Nanobody design against sporulation protein YabP

The target was sporulation protein YabP from Clostridia.

Target sequence: MEEKTQTVTIEQQKKITMTSVESVDSFSTQQITLTVEGGRAVITGDALKIVNFSKTNGNFAAEGKISGLKYLGKRDKLAKRLFR

Starting nanobody, numbered sequentially along the chain: QVQLVESGGGLVQAGGSLRLSCAASGNGIQLLEMGWYRQTPGSQRELVATINAGGGGGAGNTNYVDSVKGRFTISGDNAKNTVYLQMSSLKPEDTAVYYCNLDALNYERGKLYDYWGQGTQVTVSS

The two are predicted to dock like this:
């Protein structure tokens, strides 16, 4: 089984970088939703701007006022079985 | 709406060189990554090279398939929204249709989009 290591760095609440990002699902100045292994990542803030994303290497960067980062699970029935 | 214009393909002898160009045009988008893919009949398109728009003038923002490393060089001109593929030491197995690809953010829709050119034929004779 291969495990991917995701690294997240937030600098001074103004810049976030992430590795192992699979896609950008949606974005606005207040919210960015990403697909990552295991589900979704949601970045919240203000004046958010995506600086960089590559599907080929999985590197993602955004700037703005960063107020939060939340990981949400997949819509995978298998994951729900584990929490019963 | 985004348009990609490819040029530079053609017929060349083995060991020769070609330079492909791809110019992107369109409003309301942010270019993230550009690249070249190739396809032979009956096969899936395969990655050849990419360049990430977030890089400066350095080499660290490019990626190549192993079979072209040391022979092909991808570069970009941000002022012209153009990507180039310099192909050197060409081999018959490099014969394919080469497609320009662009990943870009669309600000009105708040989404990432994937755009493709029409393709340009590269033929390497032995």
């Amino acid at each position: 089984m291969e495990e991917k290591t995701q690294t997240v760095t937030i600098e001074q609440q103004k810049k976030i970088t992430m590795t192992s990002v699979e896609s950008v699902d949606s974005f606005s100045t207040q919210q960015i939703t990403l697909t990552v292994e295991g589900g979704r990542a949601v970045i919240t803030g203000d004046a958010l701007k995506i600086v960089n994303f590559s599907k080929t290497n999985g590197n993602f960067a955004a700037e703005g006022k960063i107020s939060g980062l939340k990981y949400l699970g997949k819509r995978d029935k298998l994951a729900k079985r584990l929490f019963r | 709406q985004v348009q990609l214009v490819e040029s530079g393909g053609g017929l060349v002898q083995a060991g020769g060189s070609l330079r492909l160009s791809c110019a992107a045009s369109g409003n309301g988008i942010q270019l993230l990554e550009m690249g070249w893919y190739r396809q032979t009949p009956g096969s899936q398109r395969e990655l050849v090279a990419t360049i990430n728009a977030g890089g400066g003038g350095g080499a660290g923002n490019t990626n190549y398939v192993d079979s072209v490393k040391g022979r092909f060089t991808i570069s970009g001109d941000n002022a012209k929204n153009t990507v180039y593929l310099q192909m050197s030491s060409l081999k018959p197995e490099d014969t394919a249709v080469y497609y320009c690809n662009l990943d870009a953010l669309n600000y009105e829709r708040g989404k990432l989009y994937d755009y493709w050119g029409q393709g340009t034929q590269v033929t390497v004779s032995s």

All structures and binding outcomes here were computational predictions, with no experiment behind them.

1. We began with Asn106→Asp, which left predicted binding essentially unchanged. This CDR3 residue of the binder only grazed the target's Phe27, as either amide or acid. The two side chains have nearly the same shape, and the added charge found no partner. We kept the starting design as the parent sequence.

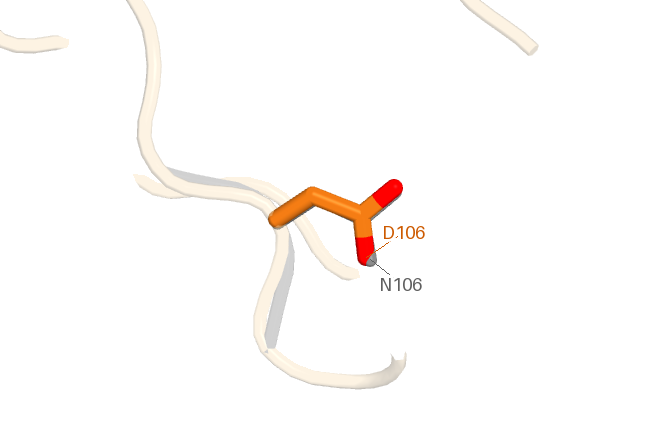
Asn106→Asp, with no target residue near enough to draw; close-ups show the old side chain in gray, the new in orange and target residues in blue. Here and below, any dashes link polar atoms that lie close in one sampled model; the description keeps to bonds found in a majority of the models.

2. Predicted affinity for the Gly57→Ala variant stayed about the same. Neither residue at this CDR2 position made lasting contact with the target. The binder's Glu33 gained packing against the target's Thr56, but with no evident benefit, and the change was dropped.

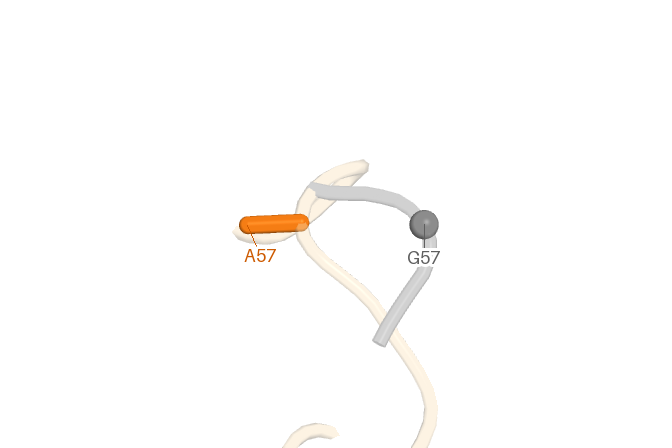
Gly57→Ala, with no target residue close enough to be shown.

3. The Leu32→Phe variant was predicted to perform far worse against the target than the parent sequence. In CDR1, leucine had rested lightly against the target's Val51, Asn52 and Phe53. With phenylalanine, no reliable binding arrangement emerged, perhaps because a rigid ring could not fit so close to that strand.

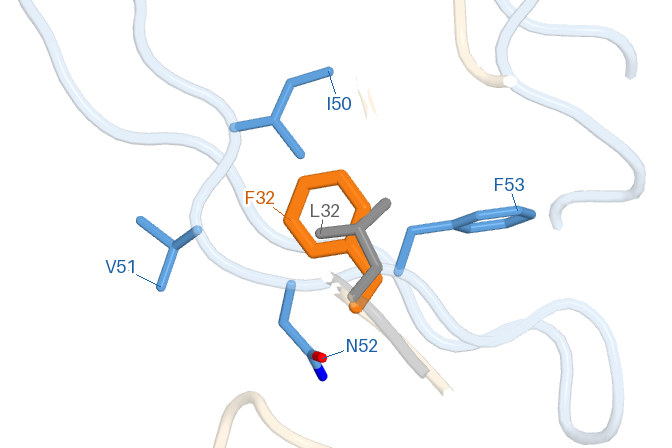
Leu32→Phe beside the target's Ile50, Val51, Asn52 and Phe53.

4. The computed outcome of Gly110→Lys was no real change. This CDR3 residue formed a hydrogen bond from its backbone to the backbone of the target's Phe27, and lysine preserved it. Such a bond needs no particular side chain, which probably explained the tolerance. Glycine stayed.

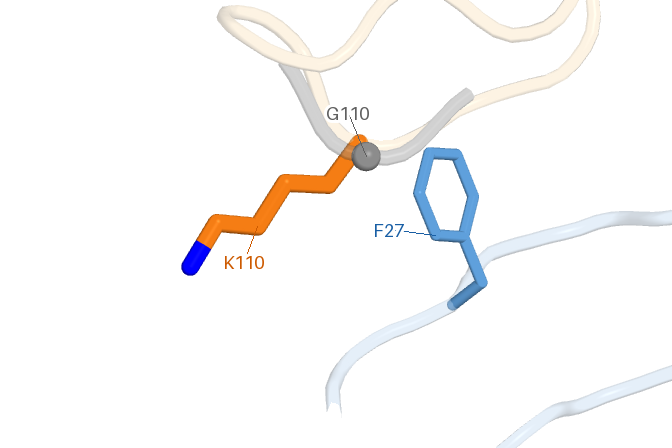
Gly110→Lys next to the target's Phe27.

5. The Asp103→Asn variant's predicted affinity increased. In CDR3, aspartate had only brushed the target's Lys55, whereas asparagine packed against it, and the binder's Glu33 gained packing against the target's Thr56. An acid might seem the natural partner for lysine, but this one had formed no salt bridge, and a neutral amide may have been easier to bury. This variant became the parent sequence.

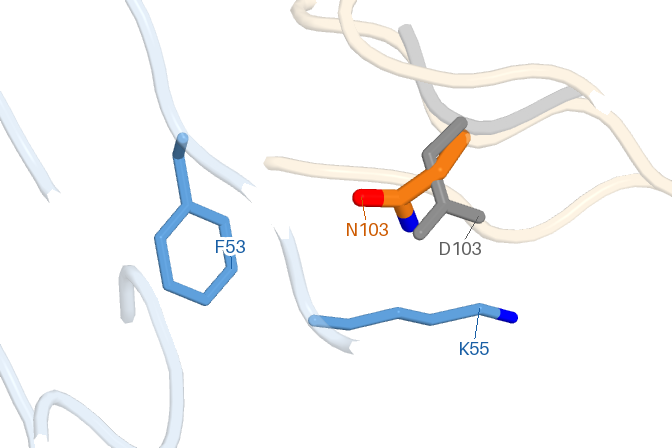
Asp103→Asn with the target's Phe53 and Lys55.

6. Leu32→Ser brought a large regression in modelled binding. In the parent sequence, leucine now lay snugly against the target's Asn52 and Phe53. Serine traded that for a hydrogen bond to the backbone of Phe53, while the binder's Glu33 gained one to the backbone of the target's Thr56. The new bonds apparently could not replace the nonpolar packing. Together with step 3, this suggested a site suited to a medium-sized aliphatic side chain.

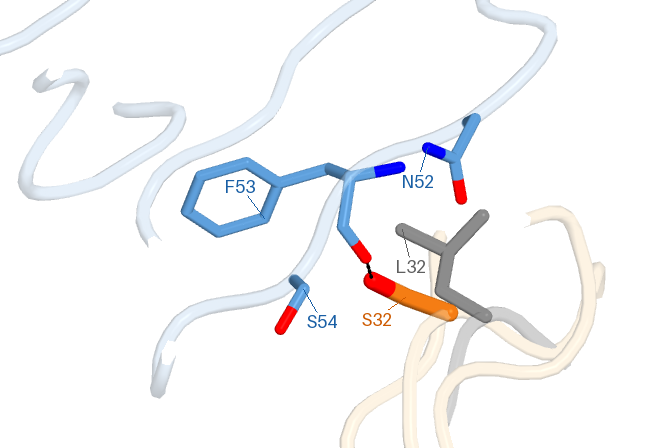
Leu32→Ser with the target's Asn52, Phe53 and Ser54.

7. Predicted affinity for the Glu33→Thr variant went down sharply. This CDR1 glutamate had hydrogen-bonded to the target's Ser54 and Thr56 and packed against both. With threonine, the complex could not be modelled with confidence. Threonine can form hydrogen bonds too, but it probably lacked the reach to serve both hydroxyl groups.

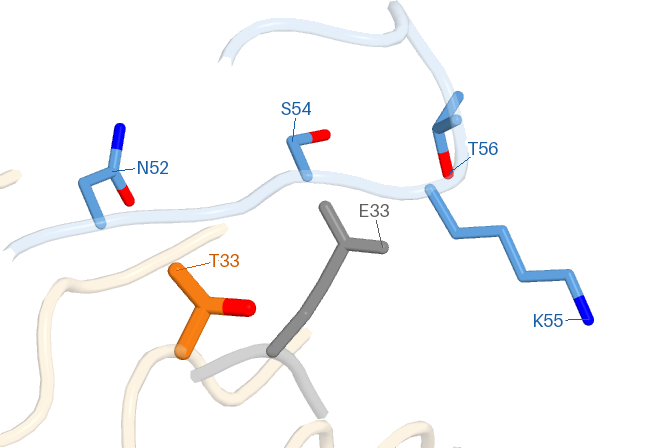
Glu33→Thr near the target's Asn52, Ser54, Lys55 and Thr56.

8. The Asn106→Ile variant performed far worse than the parent sequence in the prediction. Asparagine's faint contact with the target's Phe27 disappeared, but so small a loss hardly explained the result. Isoleucine may instead have disturbed the shape of CDR3, since the binder's neighboring Leu105 and Tyr107 both leaned on Phe27.

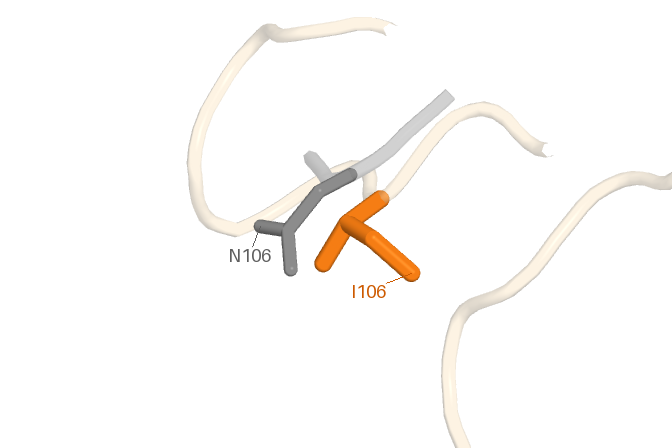
Asn106→Ile, with no target residue within drawing range.

9. The outcome of Glu33→Phe for predicted engagement was a heavy loss. No dependable bound structure was found. Phenylalanine offered bulk but no way to hydrogen-bond with the target's Ser54 and Thr56. Taken with step 7, this suggested that the position needed both length and a polar tip.

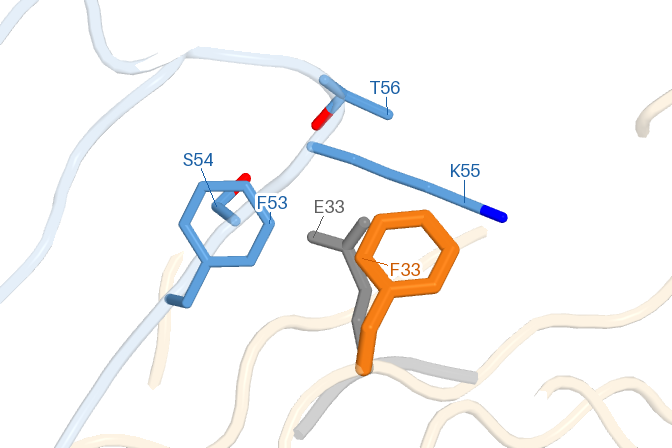
Glu33→Phe with the target's Phe53, Ser54, Lys55 and Thr56.

10. With Gly54→Asp + Leu105→Pro + Asp114→Arg, expected affinity decreased greatly. In CDR2, Asp54 only skimmed the target's Val51 and Asn52. In CDR3, proline kept leucine's contact with the target's Phe27 but lost Ile50, and arginine gave up aspartate's salt bridge to the target's Lys55. The binder's Glu33 also lost its hold on the target's Thr56. New packing, by the binder's Leu32 against the target's Ile50 and Val51 and by its Tyr107 against the target's Lys49, did not compensate. A smaller nonpolar contact and a positive charge near lysine were both plausible causes, but no change was tested alone.

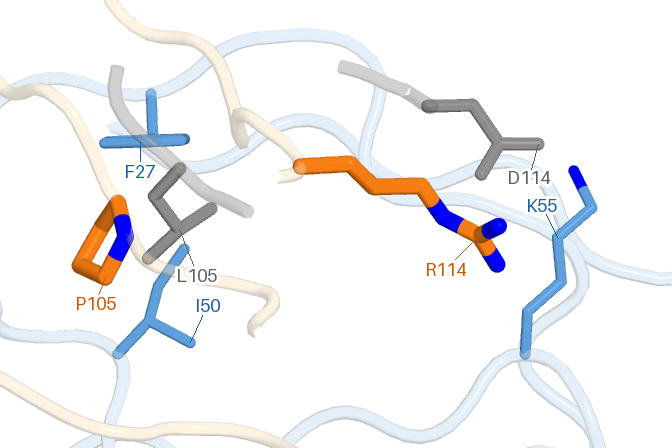
Leu105→Pro and Asp114→Arg with the target's Phe27, Ile50 and Lys55.

11. Asn106→Thr gave a large regression in predicted binding. Threonine grazed the target's Phe27 just as asparagine had, so the contacts offered no explanation. Threonine and isoleucine both branch at the beta carbon, whereas asparagine and aspartate, tolerated in the earlier parent sequence, do not. The loop may have needed a backbone shape that such branching disfavors.

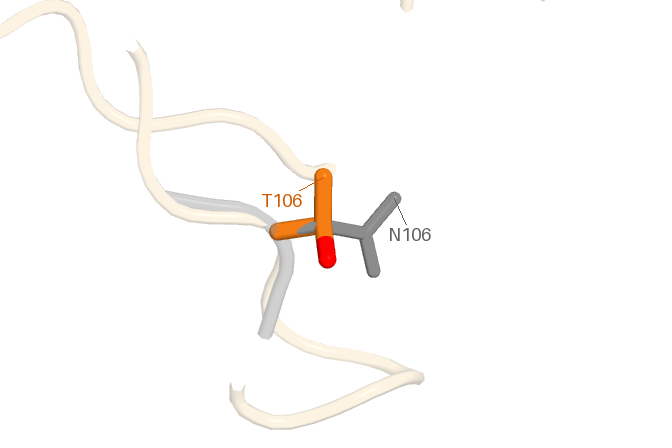
Asn106→Thr, with no target residue lying close enough to draw.

12. Predicted affinity for the Gly110→Leu variant held about level. Leucine retained the backbone hydrogen bond with the target's Phe27 and added side-chain packing against it, to no clear advantage. As in step 4, the backbone seemed to be what counted, and we kept the parent sequence.

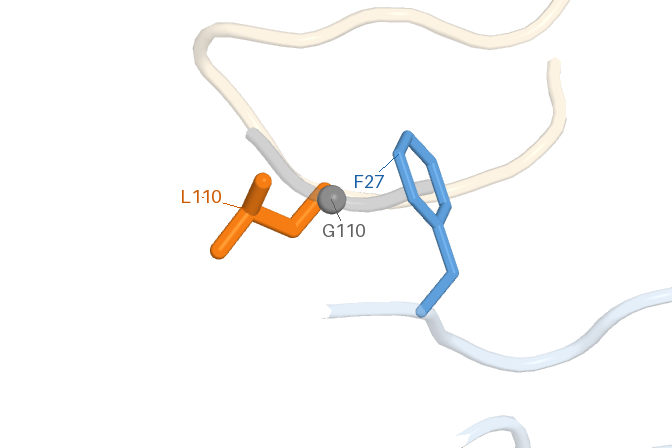
Gly110→Leu beside the target's Phe27.

13. The Tyr107→Asp + Lys111→Leu + Leu112→Arg variant was computed to perform far worse than the parent sequence. It yielded no trustworthy complex. Among these CDR3 residues, Tyr107 had packed against the target's Phe27 and Leu112 against its Val24 and Phe53, while Lys111 had only brushed its Asp25 and Phe27. Placing two charges against a hydrophobic surface was the likely problem, though the individual effects could not be separated.

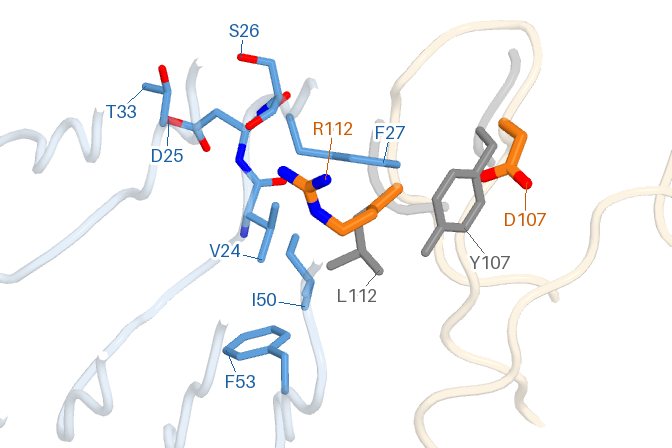
Tyr107→Asp and Leu112→Arg, with the variant laid onto the earlier design's pose, near the target's Val24, Phe27, Ile50 and Phe53.

14. The outcome of Gly55→Val for modelled engagement was an improvement. This CDR2 glycine had made no stable contact. Valine formed a backbone-to-backbone hydrogen bond with the target's Val51, and the backbones of both Val55 and Gly57 in the binder bonded to the target's Asn52. Valine favors an extended backbone, so it may have steadied this glycine-rich loop alongside the target strand. We carried it forward with Asn103.

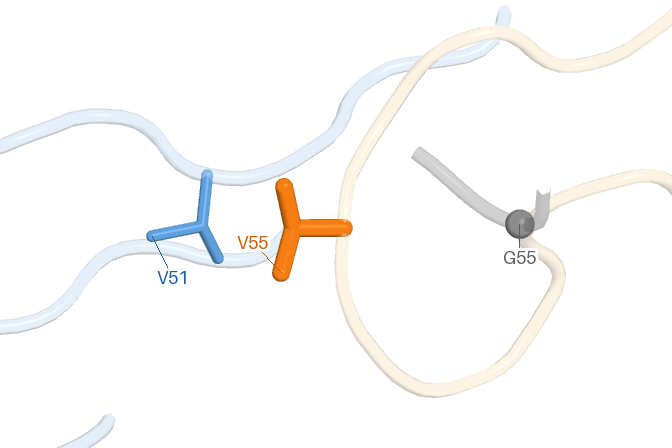
Gly55→Val by the target's Val51, with the old binder laid onto the new pose.

15. With Leu32→Thr + Asn52→Leu + Gly54→Gln, predicted affinity decreased steeply. The binder's Thr32 kept only a trace of leucine's packing, at the target's Phe53. Its Leu52 lay against the target's Ser54 but gave up the hydrogen bond to the target's Asn52, against which the new Gln54 now packed. The binder's Glu33 gained a bond to the backbone of the target's Thr56, yet all the backbone bonds won in step 14 vanished. The loss at position 32 echoed step 6, but blame could not be assigned to one change.

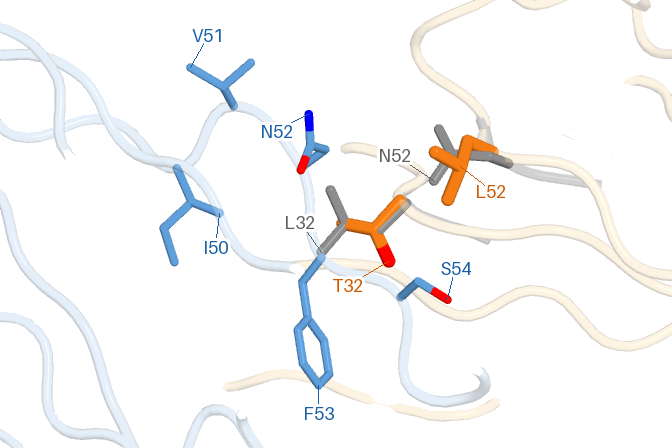
Leu32→Thr and Asn52→Leu along the target's strand from Ile50 to Ser54.

16. Asn52→Asp + Ala53→Val + Asp114→Asn improved on the parent sequence in predicted binding. The binder's Asp52 kept the hydrogen bond to the target's Asn52 and added packing there, while position 53 still made no lasting contact. Asn114 surrendered the salt bridge to the target's Lys55, the binder's Asn103 lost its packing on that lysine, and its Val55 lost the bond to the target's Asn52. In return, the binder's Leu32 reached the target's Ile50, its Thr50 hydrogen-bonded to the target's Thr56, and its Gly56 paired backbones with the target's Val51. A better seating of CDR2 may have outweighed the losses, though no single change could take the credit. All three entered the parent sequence.

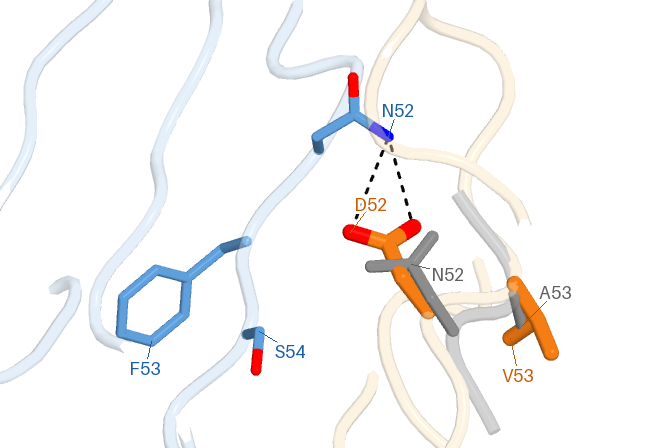
Asn52→Asp and Ala53→Val with the target's Asn52, Phe53 and Ser54.

17. Predicted affinity for the Leu112→Tyr variant fell a long way. Tyrosine packed against the target's Val24 and Phe53 just as leucine had, so the contacts alone did not explain the drop. Its larger ring and polar hydroxyl may have fitted this nonpolar site poorly. Leucine stayed.

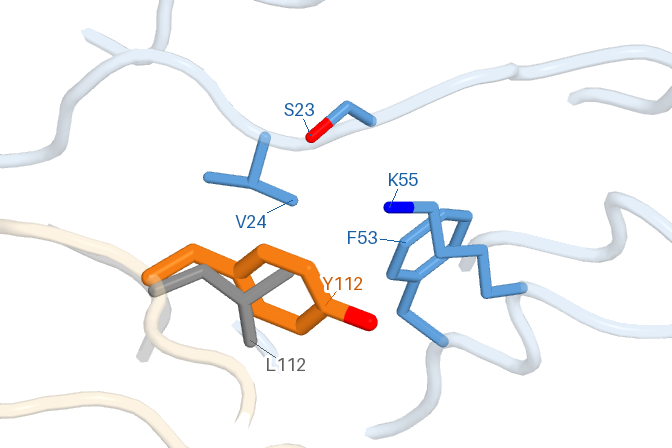
Leu112→Tyr among the target's Ser23, Val24, Phe53 and Lys55.

The best design was the one from step 16, carrying Asn52→Asp + Ala53→Val + Gly55→Val + Asp103→Asn + Asp114→Asn. It was predicted to bind far better than the starting nanobody, with a confidently modelled interface.

Final sequence: QVQLVESGGGLVQAGGSLRLSCAASGNGIQLLEMGWYRQTPGSQRELVATIDVGVGGGAGNTNYVDSVKGRFTISGDNAKNTVYLQMSSLKPEDTAVYYCNLNALNYERGKLYNYWGQGTQVTVSS

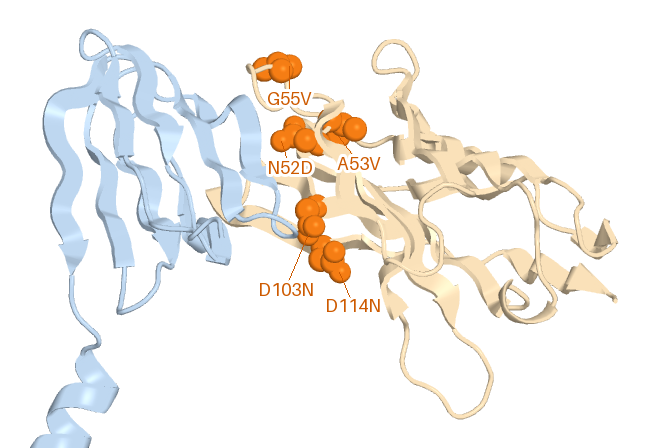
The whole final complex, with the target in pale blue, the binder in pale orange and side chains that differ from the start as orange spheres.

So what did this target want? The predictions favored nonpolar cover for its Val24, Phe27, Ile50 and Phe53, supplied by the binder's Leu105, Tyr107 and Leu112, with Leu32 against the target's Ile50 and Asn52. They favored a long, polar glutamate at binder position 33 to reach the target's Ser54 and Thr56, a small hydrogen-bonding residue at binder position 52 facing the target's Asn52, and neutral asparagine at binder position 103. A salt bridge to the target's Lys55 was dispensable, at least in combination with other changes.

The predictions also favored backbone pairing with the target's strands. The binder's Val55 and Gly56 paired with the target's Val51, and binder position 110, where the side chain mattered little, paired with the target's Phe27. On the binder, they argued against aromatic rings at 32 and 112, small polar residues at 32, short or nonpolar replacements at 33, beta-branching at 106 and, less certainly, charges facing the hydrophobic patch.